Interviewer: One aspartate in a loop of this cupin 2 conserved barrel domain protein from Caldicellulosiruptor is surrounded by the heavy chain of our antibody Fv.

The target is: MPKRNIKEEPVMFGDPGFSSWGIAYYKKGQKNIVERHTHDCDEYYFVLEGKLKVTSEDKEYILEKGDMLWTKMGDFHEIVEALEDTTMFWLEGPLMGKRRKGHQYEL

The starting Fv is: VH: EVQLVESGGGLVQPGGSLRLSCAASGFTLSEWYMSWVRQAPGKGLEWVSVILPSGSTYYADSVKGRFTISRHNSKNTLYLQMNSLRAEDTAVYYCARGLYKMGVWGQGTTVTVSS VL: DIVMTQSPSFLSASVGDRVTITCRASQGIYRYSVAWYQQKPGKAPKLLIYAGSRLQSGVPSRFSGSGSGTEFTLTISSLQPEDFATYYCQQVDSNYRSTFGQGTKLEIK

Structure prediction before any mutation:
Amino acid sequence: MPKRNIKEEPVMFGDPGFSSWGIAYYKKGQKNIVERHTHDCDEYYFVLEGKLKVTSEDKEYILEKGDMLWTKMGDFHEIVEALEDTTMFWLEGPLMGKRRKGHQYEL
Amino acid sequence: EVQLVESGGGLVQPGGSLRLSCAASGFTLSEWYMSWVRQAPGKGLEWVSVILPSGSTYYADSVKGRFTISRHNSKNTLYLQMNSLRAEDTAVYYCARGLYKMGVWGQGTTVTVSS
Amino acid sequence: DIVMTQSPSFLSASVGDRVTITCRASQGIYRYSVAWYQQKPGKAPKLLIYAGSRLQSGVPSRFSGSGSGTEFTLTISSLQPEDFATYYCQQVDSNYRSTFGQGTKLEIK
């Protein structure tokens, strides 16, 4: 896979087998990072560094370096707070060939 | 291994008060959405209240202002304080783990509000 | 509050039958906030389906959920003797408030 450097320029790519992936950085104390929502696909969080408070499937989790969270399609989840400076790799998919519209807030 | 056990039900007069307890084992209660759900005799399920890991609380309109959901984290116990009780509050009260996905339930405790 | 109206309220069926229970919301709701429960007499409810269509662990694959907008269905593809029970739908709104349908009692014919 091509090497990318998130500190120089954020680069996000989709790939066959999952629809999109990326790396996010959150500063310690940043709150309400991602409001409660669902996706039309599965999503995976991998904490590369730091500490992150998230909710999924009616439960709160503290994710640290080396932890992964798997949120299934339709599960309500939320990124609540960065408890430390946090670098997180995430990936999502598949979207069944449809264009991604982002977070699902359909009422 | 994962269990919820309710207690504190009983007979109470209209206008009275009662506190229900729900002891959790096999998991850390404060990490989960926790709900109370009730069922009047011969009737369907009615959601009553939820407490979030954040401590935020939400109530059905039928009990808002009269009931208070709370927890004691070191005791791993959920509570429902019921004040100003009415005959229509007569029900089996269940505690359940979750809100969107209530996969773990207690056996229920019976509250009877009668003169 | 969002009212969930189940139909039918009562259903008689035979082992092997395909059964559909419908839940109608008084307004459009997120399909992912819909769940289905089974309850037998004297027992606590048991979760069958959550997030509209996702099967709870340990629940047989003959149970399925579908729907969107205001109409949601629970389907049992081939009834078994242990499926005779009362069934409830549930929704959760954007304010963490929930309502159940009034229930559908499924009895043996």
């Amino acid at each position: 896979m091509p090497k990318r450097n998130i500190k120089e320029e954020p680069v996000m790519f989709g790939d066959p087998g999952f629809s999109s992936w990326g790396i996010a950085y959150y500063k310690k104390g940043q709150k309400n990072i991602v409001e409660r929502h669902t996706h039309d696909c599965d999503e995976y969080y991998f904490v590369l560094e730091g500490k992150l408070k998230v909710t999924s499937e009616d439960k709160e989790y503290i994710l640290e370096k080396g932890d992964m969270l798997w949120t299934k399609m339709g599960d309500f989840h939320e990124i609540v707070e960065a408890l430390e400076d946090t670098t997180m790799f995430w990936l999502e998919g598949p979207l069944m060939g449809k264009r991604r519209k982002g977070h699902q807030y359909e009422l | 291994e994962v269990q919820l056990v309710e207690s504190g039900g009983g007979l109470v007069q209209p206008g009275g008060s009662l506190r229900l307890s729900c002891a959790a084992s096999g998991f850390t209660l404060s990490e989960w959405y926790m709900s109370w759900v009730r069922q009047a005799p011969g009737k369907g399920l009615e959601w009553v209240s939820v407490i979030l890991p954040s401590g935020s609380t939400y109530y059905a309109d039928s009990v808002k202002g009269r009931f208070t959901i709370s927890r004691h984290n070191s005791k791993n116990t959920l509570y429902l304080q019921m004040n100003s009780l009415r005959a229509e509050d007569t029900a089996v009260y269940y505690c359940a783990r979750g809100l969107y996905k209530m996969g773990v339930w207690g056996q229920g405790t019976t509250v009877t509000v009668s003169s | 509050d969002i009212v969930m109206t189940q139909s039918p309220s009562f259903l008689s069926a035979s082992v092997g039958d395909r059964v559909t229970i419908t839940c109608r919301a008084s307004q459009g709701i997120y399909r992912y906030s819909v769940a289905w429960y089974q309850q037998k007499p004297g027992k606590a409810p048991k979760l069958l389906i959550y997030a509209g269509s996702r099967l709870q662990s340990g629940v047989p694959s003959r149970f399925s959920g579908s729907g969107s907008g205001t109409e949601f269905t629970l389907t049992i593809s081939s009834l078994q003797p242990e499926d005779f029970a009362t069934y409830y739908c549930q929704q959760v709104d954007s304010n963490y408030r929930s309502t159940f349908g009034q229930g559908t009692k499924l009895e043996i014919k």

What holds that aspartate?

Designer: It is target D58, met by HC W32, Y33, L99, Y100 and K101, largely through backbone hydrogen bonds. HC and LC are the heavy and light chains, each numbered sequentially. All structures and shifts in binding here come from computation, not measurement.

Interviewer: HC Y100 packs against target R36, D58 and F76, hydrogen-bonds to R36 and makes a backbone bond to D58. With HC Y100P, would predicted binding suffer?

Designer: Yes, severely, and no reliable pose emerges. Proline lacks both the aromatic ring and the backbone NH, and it constrains the loop, so it probably disrupts several interactions at once.

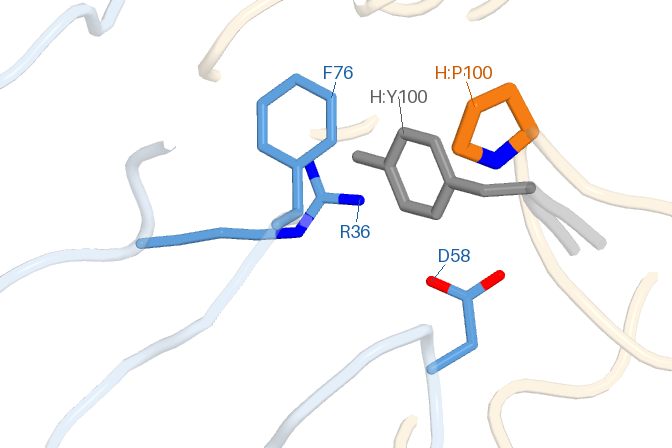
HC Y100P beside target R36, D58 and F76, with the old side chain gray, the new one orange and target residues blue. In every panel, a dashed line is a polar contact in that particular model; the discussion ignores those that don't recur across predictions.

Interviewer: Would HC Y100F, at the same position, outcompete the current lead?

Designer: Plausibly not; the predictions are evenly matched. Phenylalanine loses the hydrogen bond to target R36 but keeps the packing and the backbone bond, so the hydroxyl seems dispensable.

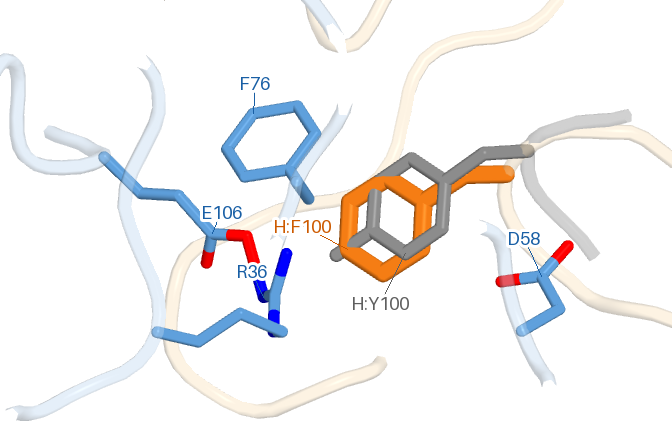
HC Y100F with target R36, D58 and F76.

Interviewer: LC Y96 also hydrogen-bonds to target R36 and lies against it. Is LC Y96Q a favourable change?

Designer: It is predicted to be neutral. Glutamine only grazes target R36 and E106, and LC Y30 loses contact with E106. Apparently this tyrosine contributes little.

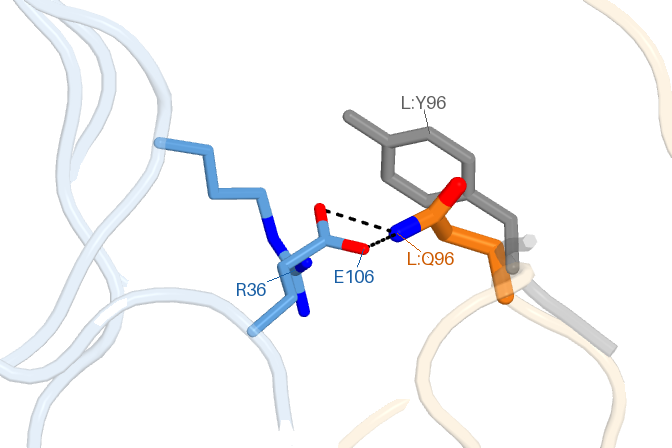
LC Y96Q with target R36 and E106.

Interviewer: HC P53 rests against target E60. What does HC P53R do to the strength of the complex?

Designer: It weakens the modelled complex greatly, leaving no trustworthy pose. An arginine near a glutamate sounds attractive, but the compact proline may shape this loop or fill a space too small for arginine.

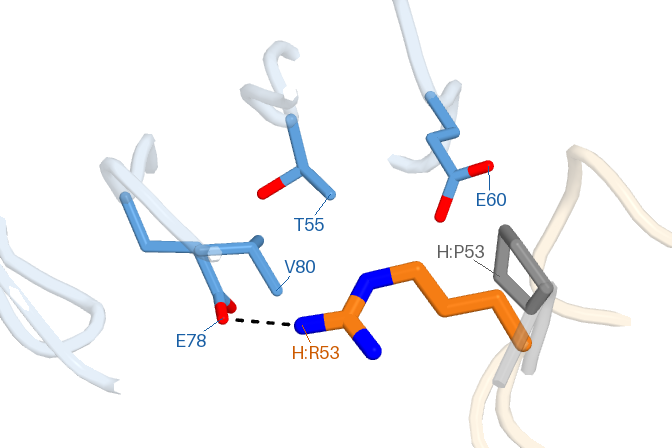
HC P53R with target T55, E60 and E78.

Interviewer: HC Y33 packs against target D58 and pairs with it backbone to backbone, while HC G98 just brushes it. Does HC Y33F/G98L bind more tightly?

Designer: No, predicted binding is far weaker, without a dependable pose. Leucine could crowd the space around D58 that glycine leaves open, though I can't separate that from the lost tyrosine hydroxyl.

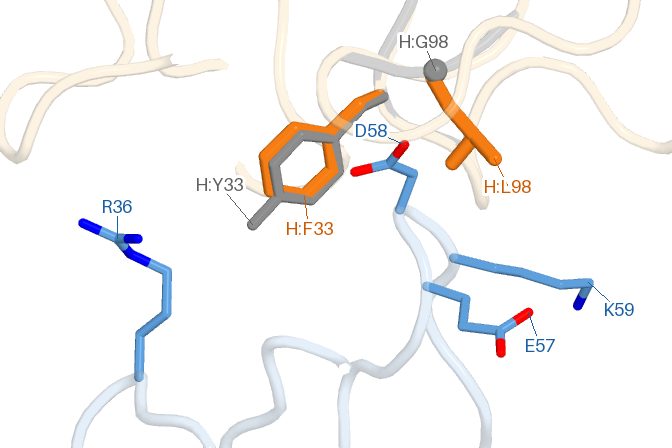
HC Y33F/G98L laid onto the earlier design's pose, with target E57, D58 and K59.

Interviewer: LC Y32 lies against target T38 and G74. Evaluate the effect of LC Y32D on affinity.

Designer: There is no discernible effect on computed affinity. Aspartate keeps both contacts and adds a hydrogen bond to T38, which perhaps offsets losing the ring.

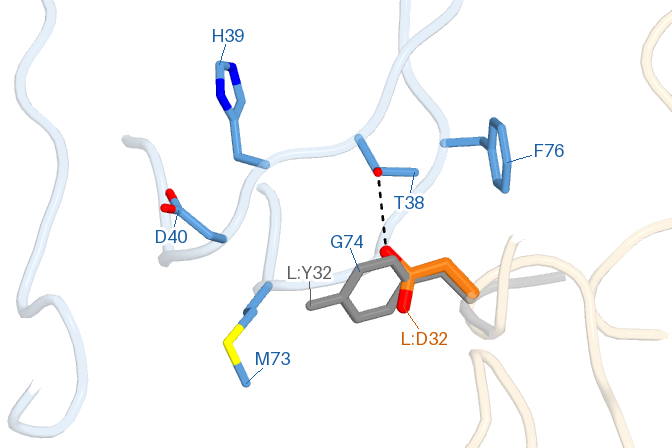
LC Y32D with target T38 and G74.

Interviewer: LC Y30 covers target F76, Q104, Y105 and E106. Would LC Y30F hurt binding?

Designer: No, it should hold steady in the model. Phenylalanine keeps those contacts and adds target T38, while LC Y32 reaches target M73. The ring seems sufficient here.

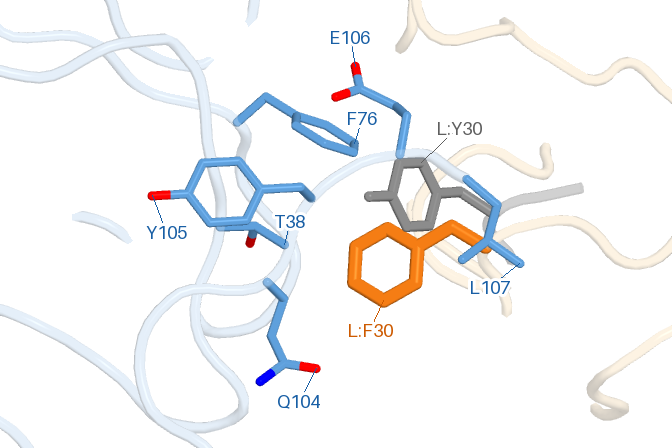
LC Y30F with target T38, F76, Q104, Y105 and E106.

Interviewer: LC D93 grazes target R36, and LC S94 makes a backbone hydrogen bond to it. Would LC D93E/S94H outcompete the current lead?

Designer: Yes, it is predicted to, and it becomes the current lead. LC H94 keeps the backbone bond and adds hydrogen bonds to target E35 and R36. LC E93 still only grazes R36, and LC R54 loses its salt bridge to target D75. Histidine's longer polar reach could explain the gain, but neither change is tested alone.

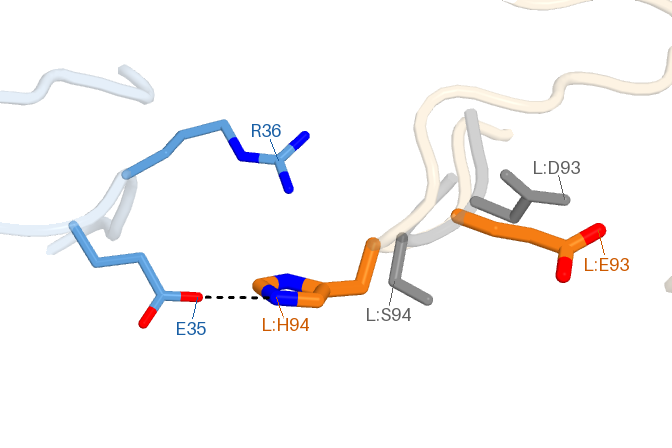
LC D93E/S94H with target E35 and R36.

Interviewer: HC Y33 sits on target D58, and LC Y50, in the framework, hardly reaches target E57. Is HC Y33H with LC Y50R favourable?

Designer: No, the prediction is unfavourable. HC H33 keeps its contacts and adds a hydrogen bond to D58, LC R50 forms salt bridges with target E57 and D75, and LC R54 regains D75. However, HC Y100 stops packing against target R36. That loss, or the cost of stripping water from charged groups, may outweigh the new bonds. Either change could be responsible.

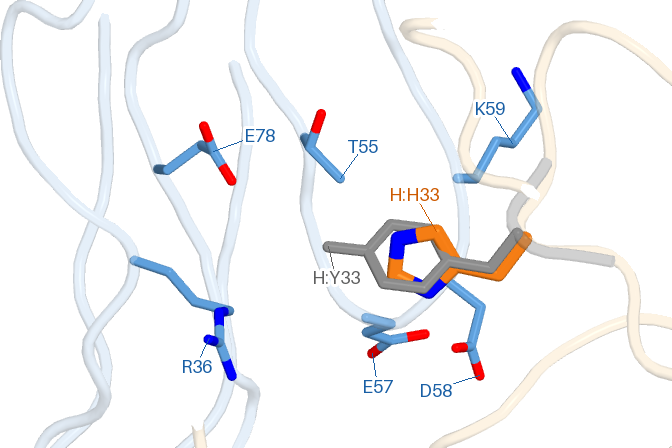
HC Y33H with target R36, E57 and D58.

Interviewer: Back to HC P53, against target E60. What does HC P53N do to the complex?

Designer: It weakens it in the prediction, even though asparagine keeps the contact and adds a hydrogen bond to E60. With arginine also losing, I infer that proline's shape or rigidity matters more than a polar partner for E60.

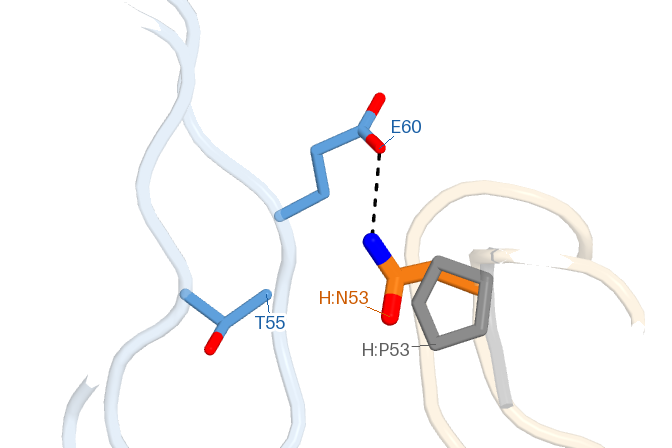
HC P53N with target T55 and E60.

Interviewer: HC E31 forms a salt bridge with target K59 and a backbone bond with target E60. HC W32 packs against target D58 and K59. Does HC E31K/W32E bind more tightly?

Designer: No, modelled binding is much weaker, and no convincing pose appears. The pair would put a positive charge by K59 and replace a broad ring with a negative charge by D58. Either could be costly.

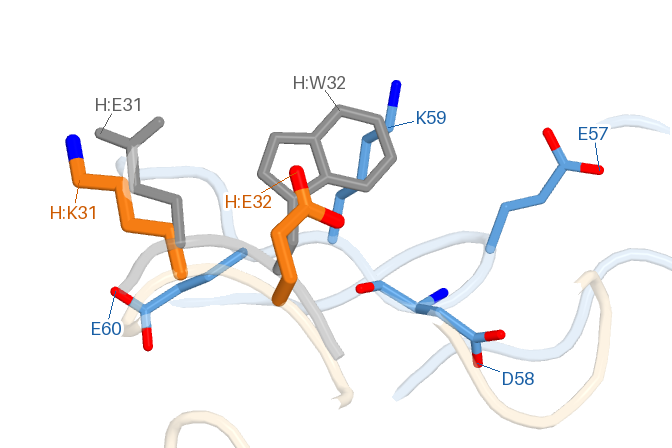
HC E31K/W32E with target D58, K59 and E60.

Interviewer: LC G28 has no consistent contact with the target. How does LC G28S affect affinity?

Designer: Predicted affinity stays about level. Serine finds no lasting partner either, as expected for a position away from the interface.

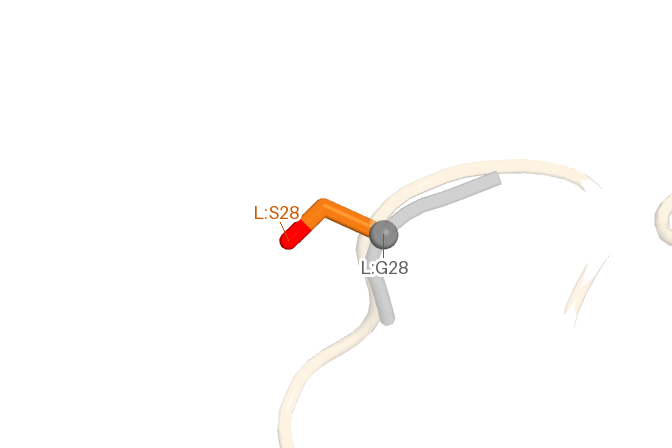
LC G28S, with no target residue near enough to be drawn.

Interviewer: LC Y50 only skims target E57. With LC Y50W, would binding suffer?

Designer: No, predicted binding improves, and this becomes the current lead. Tryptophan packs against target E57 and D75. Its larger ring probably spans a gap that tyrosine leaves, without adding a charge.

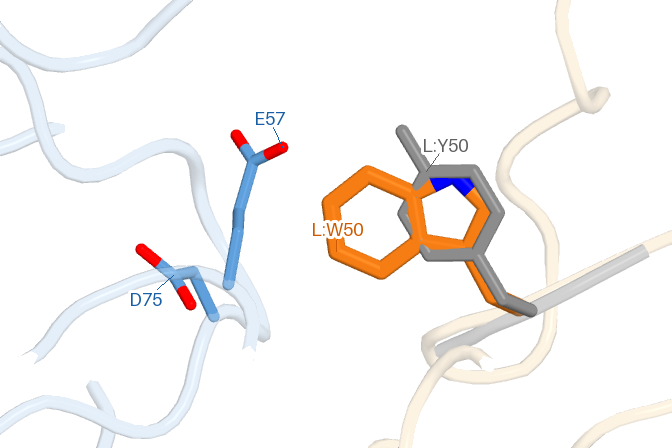
LC Y50W with target E57 and D75.

Interviewer: HC Y100 still touches target R36, D58 and F76, and LC Y96 now simply packs against R36. Would HC Y100F with LC Y96R outcompete the current lead?

Designer: No, it is expected to lose by a wide margin. HC F100 keeps its packing and backbone bond but gives up the hydrogen bond to R36, and LC H94 loses one to R36 too. LC R96 brings a positive charge right up to that arginine. Since HC Y100F alone is neutral in the starting design, repulsion is the likelier cause, although the combination may matter.

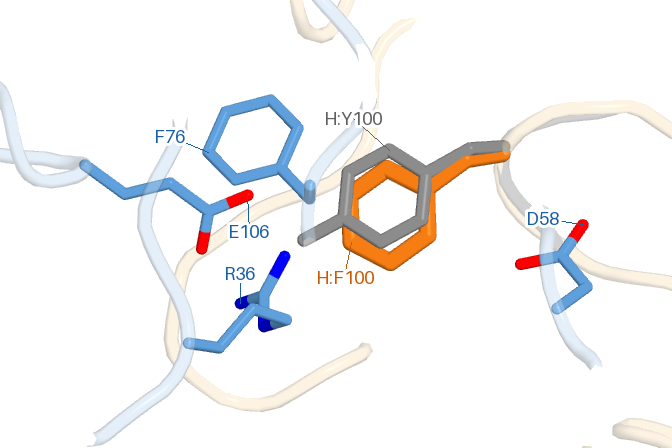
HC Y100F with target R36, D58 and F76.

Interviewer: LC I29 makes glancing contact with target L107. Is LC I29V favourable?

Designer: Neither favourable nor harmful, by the prediction. The shorter valine has no persistent target contact, suggesting that the original one counts for little.

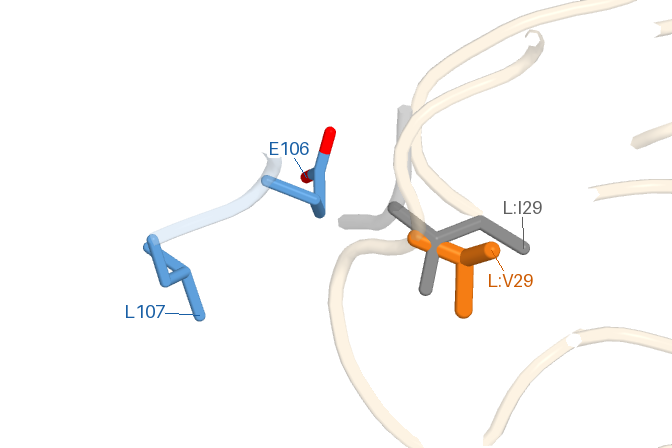
LC I29V with target E106 and L107.

Interviewer: LC R54 packs against target K72 and hydrogen-bonds to the backbone of target M73. What does LC R54Q do to the complex?

Designer: It strengthens the modelled complex and is carried forward. Glutamine keeps both interactions. LC W50 now reaches K72 as well, and LC Y30 gains a hydrogen bond to target T38 while leaving target Q104. The arginine has no salt bridge to lose in this background, so removing its positive charge beside a lysine plausibly helps.

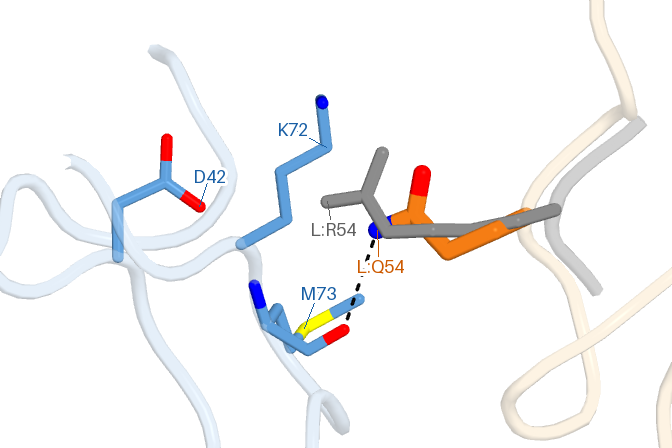
LC R54Q with target K72 and M73.

Interviewer: Which design is best overall?

Designer: The one carrying LC Y50W/R54Q/D93E/S94H, with HC unchanged. It is predicted to bind far better than the start, with moderate confidence in the interface. In its model LC H94 retains only the backbone bond to target R36, so the explanation for that earlier gain remains tentative.

Its sequence is: VH: EVQLVESGGGLVQPGGSLRLSCAASGFTLSEWYMSWVRQAPGKGLEWVSVILPSGSTYYADSVKGRFTISRHNSKNTLYLQMNSLRAEDTAVYYCARGLYKMGVWGQGTTVTVSS VL: DIVMTQSPSFLSASVGDRVTITCRASQGIYRYSVAWYQQKPGKAPKLLIWAGSQLQSGVPSRFSGSGSGTEFTLTISSLQPEDFATYYCQQVEHNYRSTFGQGTKLEIK

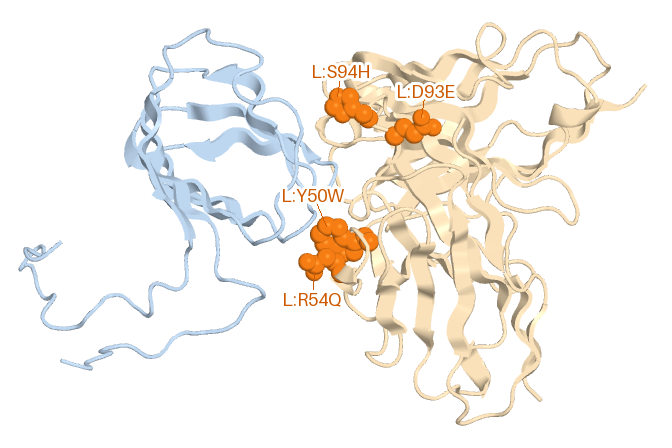
The whole final complex, with the target pale blue, the binder pale orange and the side chains that differ from the start as orange spheres.

Interviewer: What does this target want from a binder?

Designer: The predictions favor preserving the heavy chain's hold on target E57 through E60. That means backbone bonds from HC E31, Y33, L99, Y100 and K101, with acidic E31 facing target K59 and basic K101 facing target E57. They favor an aromatic ring at HC 100 and proline at HC 53. HC W32, Y33 and G98 are best kept, though that evidence comes only from paired changes.

On the light chain, they favor a large aromatic at LC 50 over target E57 and D75, neutral glutamine at LC 54 by target K72, and the LC E93 and H94 pair near target R36. LC 28, 29, 30, 32 and 96 each tolerate the single change tried.

They argue against proline at HC 100, and probably against crowding target D58 or placing like charges beside target R36, D58, K59 or K72. An extra hydrogen bond or salt bridge does not by itself ensure better predicted binding.